The starting design is a nanobody directed at an Immunity protein 63 domain-containing protein from Eubacteriales.

Starting design: EVQLVESGGGVVQPGGSLRLSCAASGFTISSYIMYWYRQAAGIERELIATIYPNGLTFYVDSVKGRFTISRDNSENTMYLQMNSLRAEDTGLYYCARDNFKGDQPIYWGQGTLVTVSS

Target: MLSTEELKKYVYNEIRTNLGDVNYDKLFFKEGTDNSVEGTYIFSKYNEYHILYTEKGRIRSDILTDDKREVLWHAVQVISVEIIMNFAILNREKGKDFRRAFFAKEIEVFSLFGEDFEKRKKEEIEIILKDNPYNDV

Predicted complex (target, then binder):
């Protein structure tokens, strides 16, 4: 079980190695939340890793895991979503659903972290598309 | 100052090869996501190849197996090796720099023209 600081070093090293310099402004490695600072709070306590998603000063979810790769998954999601969104806007094919470019880039980014991340992201996207198929217009 | 300078474009017959260069200055090329895009007349600019800081590369289906993106970090230069060229590969080729920090816009070169004609 890693300490909060060791967990931070692991996550930052994995992200820097694969993606280079990224924006960590919404990702905090410390216990609890700061009322004025929206973001995702990650810490190690009581032999578990905690991932607290916040919005407008409120905890929206609290995820518990003993697996540092699960922590990494959530960290990558937090730091990548805006950049993937901007990429998808720039590279959207005319007359096609915006999500085509978004999902393709998302799979690509997550695949940088290994086959397990790639497979998981593809499965998530399959579930989304089953309920909400592409709407090309 | 960030600068990207493409070179190596020209006229080539179908089935031929060209190697494009993208000389970068003002930043370390291996610390950024680097792209090749192309633009045919009357068509939107199209992403064709990507190289990530970790060295992994990705291609669109239309060029996969024919084009190879690479970089030489000691020369701070990115390359696009284009083989088995087709008429539909004709266009203006741009290199581009992006990152996941989001604090700077995508930087574009001015492009180098590739013409594939018999």
């Amino acid at each position: 079980m890693l300490s909060t600081e060791e967990l931070k070093k692991y996550v930052y090293n994995e992200i820097r190695t694969n993606l280079g310099d990224v924006n960590y402004d919404k990702l905090f490695f410390k216990e609890g939340t700061d009322n004025s600072v929206e973001g995702t709070y990650i810490f190690s306590k009581y032999n578990e890793y905690h991932i607290l998603y916040t919005e407008k000063g409120r905890i929206r979810s609290d995820i518990l895991t003993d697996d540092k790769r699960e922590v990494l998954w959530h960290a990558v999601q937090v730091i990548s979503v805006e950049i993937i969104m901007n990429f998808a806007i720039l590279n959207r094919e005319k007359g096609k659903d915006f999500r085509r470019a978004f999902f393709a880039k998302e799979i690509e980014v997550f695949s940088l972290f290994g086959e397990d991340f790639e497979k998981r992201k593809k499965e998530e996207i399959e579930i989304i598309l089953k309920d909400n198929p592409y709407n090309d217009v | 100052e960030v600068q990207l300078v493409e070179s190596g474009g020209g006229v080539v017959q179908p089935g031929g090869s060209l190697r494009l260069s993208c000389a970068a200055s003002g930043f370390t090329i291996s610390s950024y996501i680097m792209y090749w895009y192309r633009q045919a007349a009357g068509i939107e600019r199209e992403l064709i190849a990507t190289i990530y800081p970790n060295g992994l590369t990705f291609y669109v289906d239309s060029v996969k197996g024919r084009f190879t993106i690479s970089r030489d970090n000691s020369e701070n230069t990115m390359y696009l090796q284009m083989n088995s060229l087709r008429a539909e590969d004709t266009g203006l080729y741009y290199c581009a720099r992006d990152n996941f920090k989001g604090d700077q816009p995508i930087y574009w070169g001015q492009g180098t023209l590739v013409t594939v004609s018999s």

Numbering runs sequentially along each chain, without an antibody scheme. Every structure and effect described here is computed rather than measured.

The binder's CDR2 lies across two stretches of the target, Asn18 to Gly20 and the helical run from Lys105 to Leu112. CDR3 meets the target loop at Asp21 to Asn23 and the helix around Ile83. Binder Tyr35 and the framework residues Tyr37 and Leu47 together cover target Phe87 and Asn91.

## Step 1: Tyr52→Leu

In CDR2, Tyr52 rests against target Leu19, Glu108 and Leu112 and hydrogen-bonds to Lys105 and Glu108. In the Tyr52→Leu variant, the predicted hold on the target is far weaker, so the start remains the template, meaning the best design so far. No reliable pose emerges, perhaps because leucine is shorter and its side chain cannot hydrogen-bond.

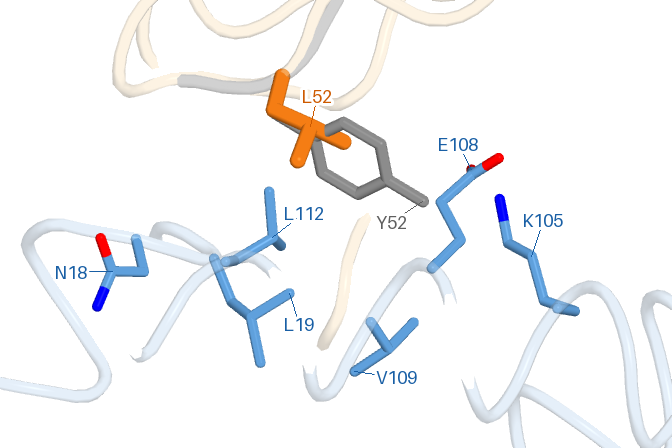
Tyr52→Leu laid onto the template's pose, with the old side chain gray, the new one orange and target residues, including Lys105 and Glu108, blue. Only one of the repeated predictions is pictured each time, with dashes for its possible hydrogen bonds; a bond that most other predictions lack is treated as absent in the text.

## Step 2: Phe58→Lys

Phe58, also in CDR2, covers target Glu108 and Leu112. The computed outcome of Phe58→Lys is a large loss of engagement, with no dependable placement of the binder. Lysine could in principle pair with glutamate, but that apparently cannot replace a flat, nonpolar ring.

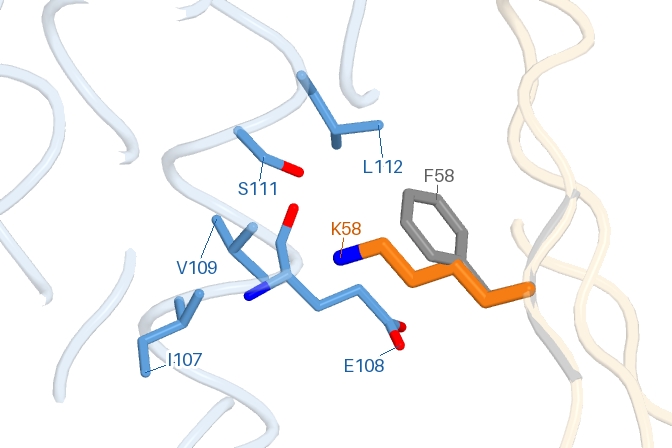
Phe58→Lys laid onto the template's pose, beside target Glu108 and Leu112.

## Step 3: Lys101→Ser

Lys101 in CDR3 lies along target Asp21, Val22 and Asn23, making a salt bridge and a backbone hydrogen bond with Asp21. Lys101→Ser is predicted to be highly detrimental to binding. The pose becomes uncertain, plausibly because serine has neither the reach nor the charge for that bridge.

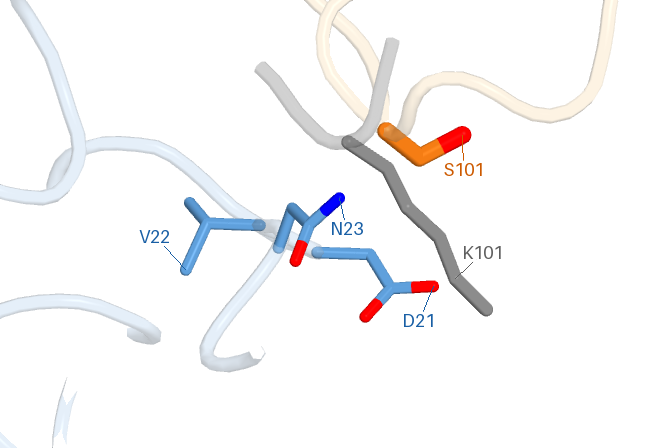
Lys101→Ser laid onto the template's pose, beside target Asp21, Val22 and Asn23.

## Step 4: Phe100→Leu

Phe100 in CDR3 sits among target Leu19, Val22, Ser80, Ile83, Ile84 and Val109. Adding Phe100→Leu should make binding tighter, and this variant becomes the template.

Leu100 touches a smaller patch of the target: Asp21, Val22 and Ile83. Backbone hydrogen bonds now join binder Ser31 to target Asp21 and binder Asn54 to target Thr17, and binder Pro53 reaches target Asn18. Binder Lys101 gives up its backbone bond to Asp21 and its contact with Asn23. The smaller hydrophobic side chain may let the neighboring loops settle closer.

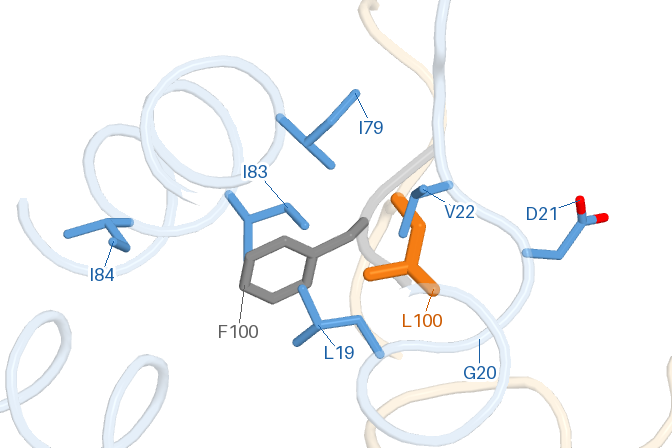
Phe100→Leu among target Asp21, Val22 and Ile83.

## Step 5: Tyr52→Asn + Pro53→Leu

Binder Tyr52 spans target Leu19 and the Glu108 helix, while binder Pro53 fits against target Asn18, Leu19 and Gly20. With both edits, the modelled hold is far weaker and the pose is unreliable. Losing the aromatic ring, the proline's rigidity or both could be responsible.

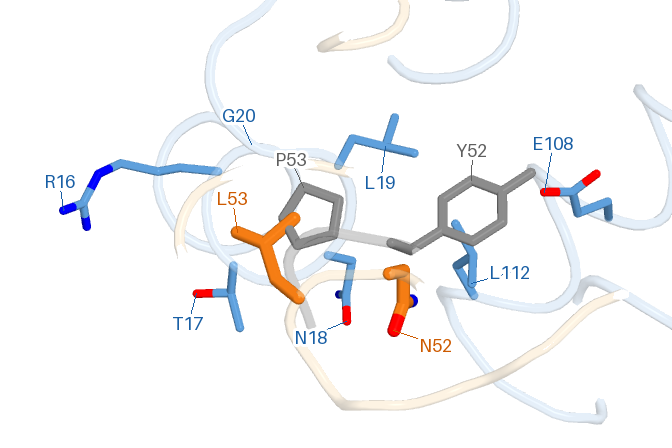
Tyr52→Asn + Pro53→Leu near target Asn18, Leu19 and Glu108.

## Step 6: Pro53→Thr

Here only binder Pro53 changes, where a target helix gives way to a loop at Gly20. The predicted outcome of Pro53→Thr is a large loss, leaving no trustworthy pose. Proline restricts its own backbone, so threonine may loosen a CDR2 shape that fits this helix end.

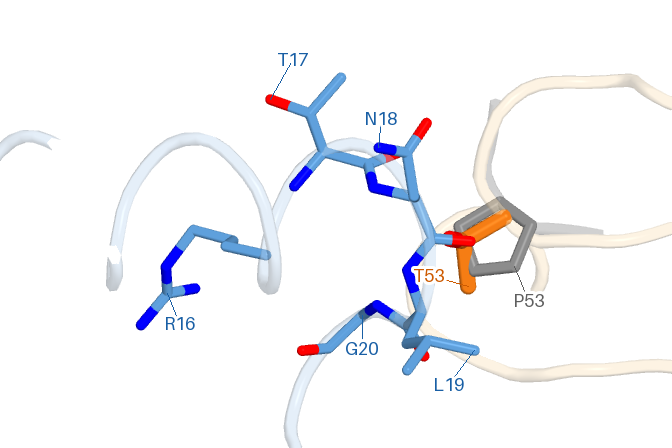
Pro53→Thr laid onto the template's pose, beside target Asn18, Leu19 and Gly20.

## Step 7: Asn54→Leu + Asp103→Asn

Asn54 in CDR2 hydrogen-bonds to target Asn18 and, backbone to backbone, to Thr17. Asp103 in CDR3 has no lasting contact. Together the edits are predicted to be detrimental to binding.

Leu54 only leans on target Thr17, Asn103 grazes target Glu82, and binder Phe58 loses target Leu112. The missing hydrogen bonds are a likely cause, though neither edit is tested alone.

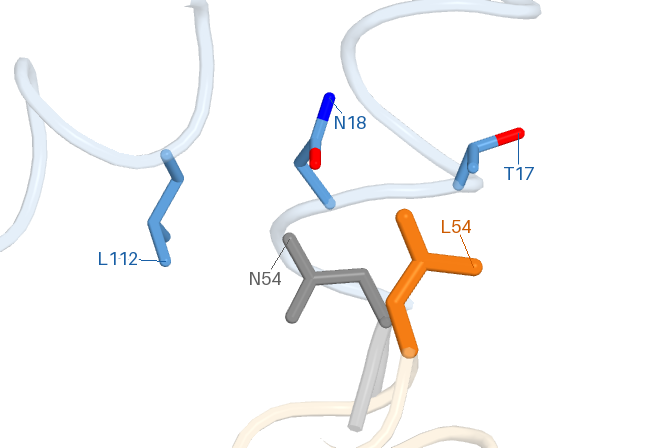
Asn54→Leu beside target Thr17, Asn18 and Leu112.

## Step 8: Tyr52→Phe

This edit removes just the hydroxyl from binder Tyr52, which hydrogen-bonds to target Lys105 and Glu108. It should make binding far weaker, and the binder cannot be placed with confidence. Since the ring remains, the hydroxyl's ability to both donate and accept hydrogen bonds probably matters between these opposite charges.

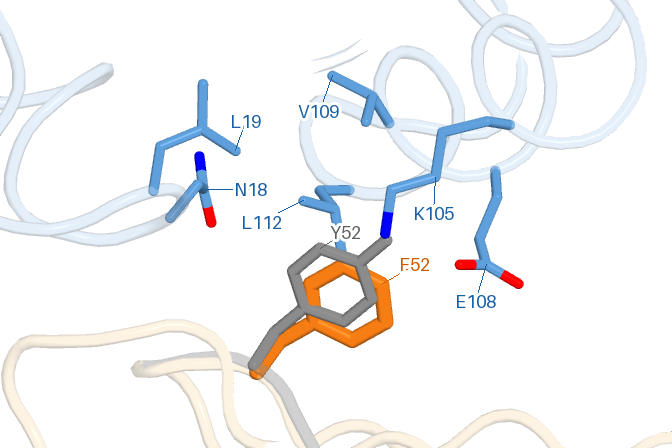
Tyr52→Phe laid onto the template's pose, beside target Lys105 and Glu108.

## Step 9: Phe58→Tyr + Asp103→Glu

Binder Phe58 lies on target Glu108 and Leu112, while binder Asp103 has no regular partner. In this variant, the predicted hold is much weaker.

The pose shifts: Tyr58 finds no stable contact, Glu103 brushes target Ile128, and binder Tyr52 leaves target Leu19. Position 58 may tolerate polar groups poorly, as lysine also suggests, but Glu103 could contribute.

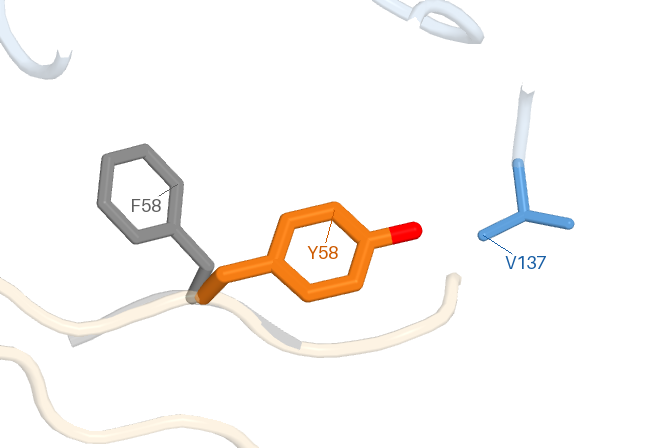
Phe58→Tyr near target Val137, with the old binder laid onto the new pose.

## Step 10: Thr50→Met + Tyr52→Asn

Thr50 in CDR2 only skims target Lys105 and Glu108, the hydrogen-bond partners of binder Tyr52. The computed outcome is a large loss, with no credible pose. Removing the tyrosine could account for this, so methionine's own effect is unknown.

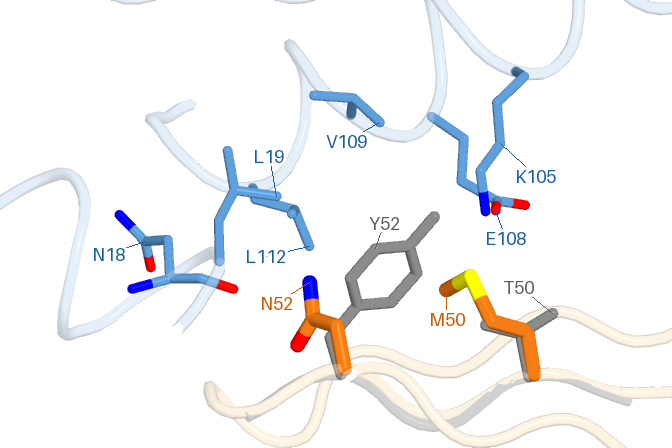
Thr50→Met + Tyr52→Asn laid onto the template's pose, beside target Lys105 and Glu108.

## Step 11: Pro53→Lys + Gly102→Ser

Binder Pro53 meets target Asn18 to Gly20, and Gly102 in CDR3 lightly touches target Glu82 and Asn86. The pair is predicted to be strongly detrimental, and the pose is unresolved. Losing proline is probably enough, which leaves Ser102 unjudged.

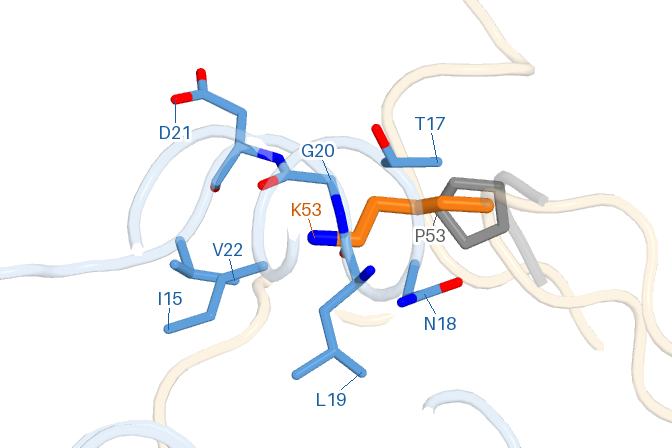
Pro53→Lys laid onto the template's pose, beside target Asn18, Leu19 and Gly20.

## Step 12: Pro53→Ser

A small polar residue replaces binder Pro53 against target Asn18 to Gly20. Adding Pro53→Ser should make binding far weaker, with no clear placement. Serine is unlikely to crowd the site, which points toward the loss of proline's ring as the cause.

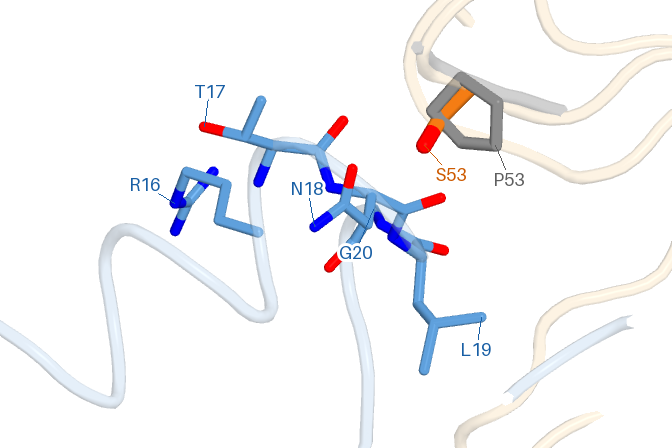
Pro53→Ser laid onto the template's pose, beside target Arg16 to Gly20.

## Step 13: Ser31→Asn + Ile106→Leu

Ser31 in CDR1 shares a backbone hydrogen bond with target Asp21, and Ile106 in CDR3 rests on target Leu90. In this variant, the predicted hold is stronger, and both edits join the template. Asn31 and Leu106 keep those same contacts, so the contacts do not explain the gain, and neither edit can be credited alone.

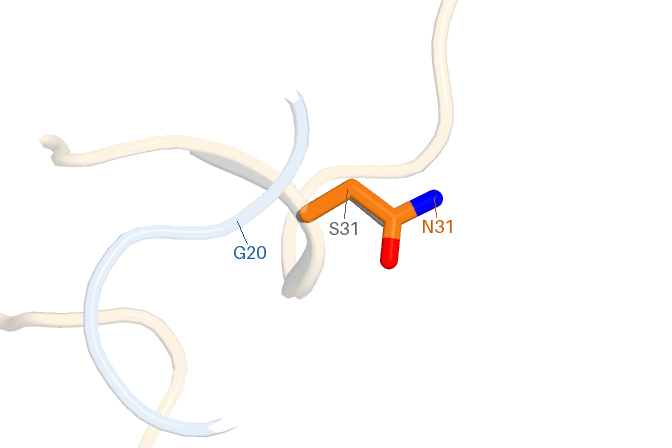
Ser31→Asn near target Gly20.

## Step 14: Asp98→Phe

Asp98 in CDR3 scarcely reaches target Ile83. The modelled outcome of Asp98→Phe is a loss of engagement.

Phe98 does settle against Ile83, and binder Tyr32, Ile33 and Pro105 gain contacts with target Asp21, Ile83 and Asn86, respectively. However, binder Leu100 loses Ile83, and binder Tyr35 loses both target Phe87 and its hydrogen bond to target Lys105. The bulky ring seems to displace interactions worth more than those it adds.

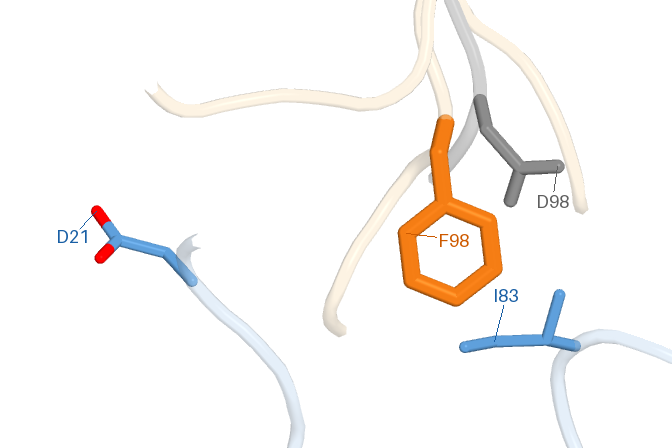
Asp98→Phe beside target Asp21 and Ile83.

## Step 15: Pro53→Gln

A longer, flexible amide replaces binder Pro53 at target Asn18 to Gly20. Pro53→Gln is predicted to be very detrimental, and no convincing pose results. Like threonine and serine, glutamine presumably cannot reproduce proline's compact, constrained shape.

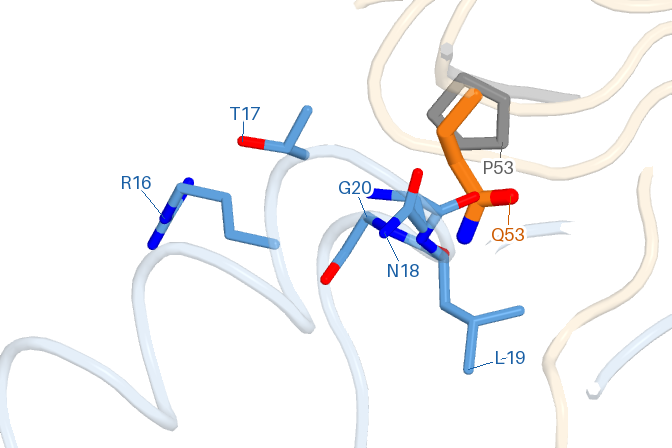
Pro53→Gln laid onto the template's pose, beside target Arg16 to Gly20.

## Step 16: Tyr52→His

Histidine offers a polar aromatic ring where binder Tyr52 meets target Leu19, Lys105, Glu108 and Leu112. Adding Tyr52→His should make binding much weaker, and the pose is in doubt. Histidine can hydrogen-bond, but its nitrogens probably fall short of where tyrosine holds its hydroxyl.

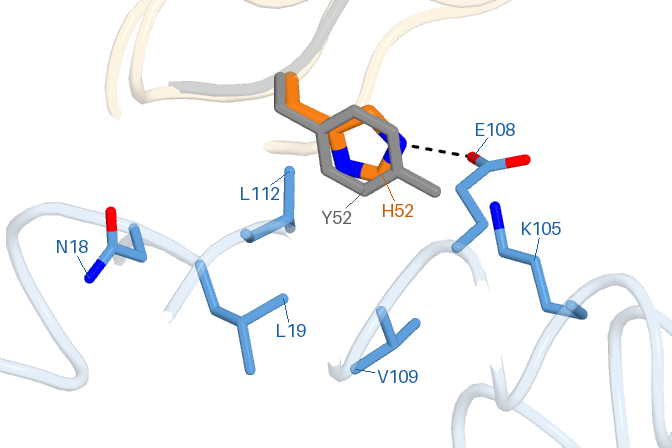
Tyr52→His among target Leu19, Lys105, Glu108 and Leu112.

## Step 17: Leu56→Lys

Leu56 in CDR2 leans on target Leu112. In the Leu56→Lys variant, the predicted hold is stronger, and it becomes the template.

Lys56 keeps that contact and hydrogen-bonds to the backbone of target Ser111. Binder Tyr32 and Asn54 now pack against target Asp21 and Thr17, respectively, and binder Asp103 gains a backbone hydrogen bond to target Asn86. Lysine's carbon chain likely stands in for leucine while its amino tip adds a polar link.

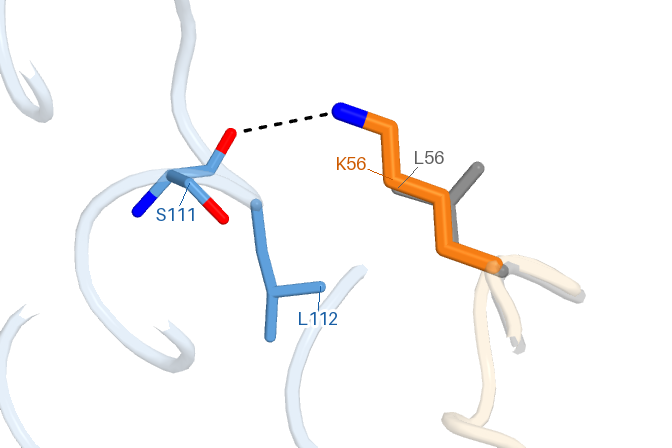
Leu56→Lys beside target Ser111 and Leu112.

## What this target wants

The best design overall carries Ser31→Asn + Leu56→Lys + Phe100→Leu + Ile106→Leu. It is predicted to bind far better than the start, with a confidently modelled interface.

Final design: EVQLVESGGGVVQPGGSLRLSCAASGFTISNYIMYWYRQAAGIERELIATIYPNGKTFYVDSVKGRFTISRDNSENTMYLQMNSLRAEDTGLYYCARDNLKGDQPLYWGQGTLVTVSS

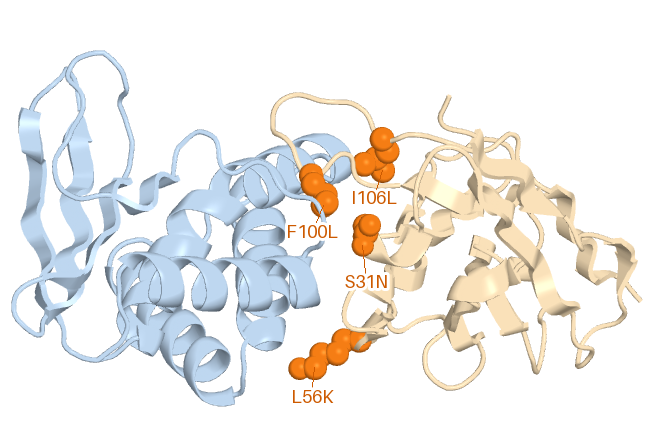
The final complex, with the target pale blue, the binder pale orange and side chains that differ from the start as orange spheres.

The predictions favor a closely specified CDR2. Binder position 52 needs tyrosine, apparently for both its ring and a hydroxyl that reaches target Lys105 and Glu108. Position 53 needs proline against target Asn18 to Gly20, and position 58 does best with phenylalanine over target Glu108. Binder Asn54 is probably worth keeping for its hydrogen bonds, while position 56 benefits from lysine's long chain and polar tip.

In CDR3, they favor leucine over phenylalanine at position 100, between target Val22 and Ile83. Lysine is preferred to serine at 101, though that comparison uses the starting design and Lys101 is not among the final design's main contacts. Binder Asn31 and Leu106 are supported only as a pair. Binder Tyr35, Tyr37 and Leu47 still cover the target's Phe87 helix, with no alternatives tested.

The predictions argue against replacing binder Tyr52 or Pro53, putting polar groups at 58, or adding a bulky ring at 98, where new packing comes at the expense of existing contacts.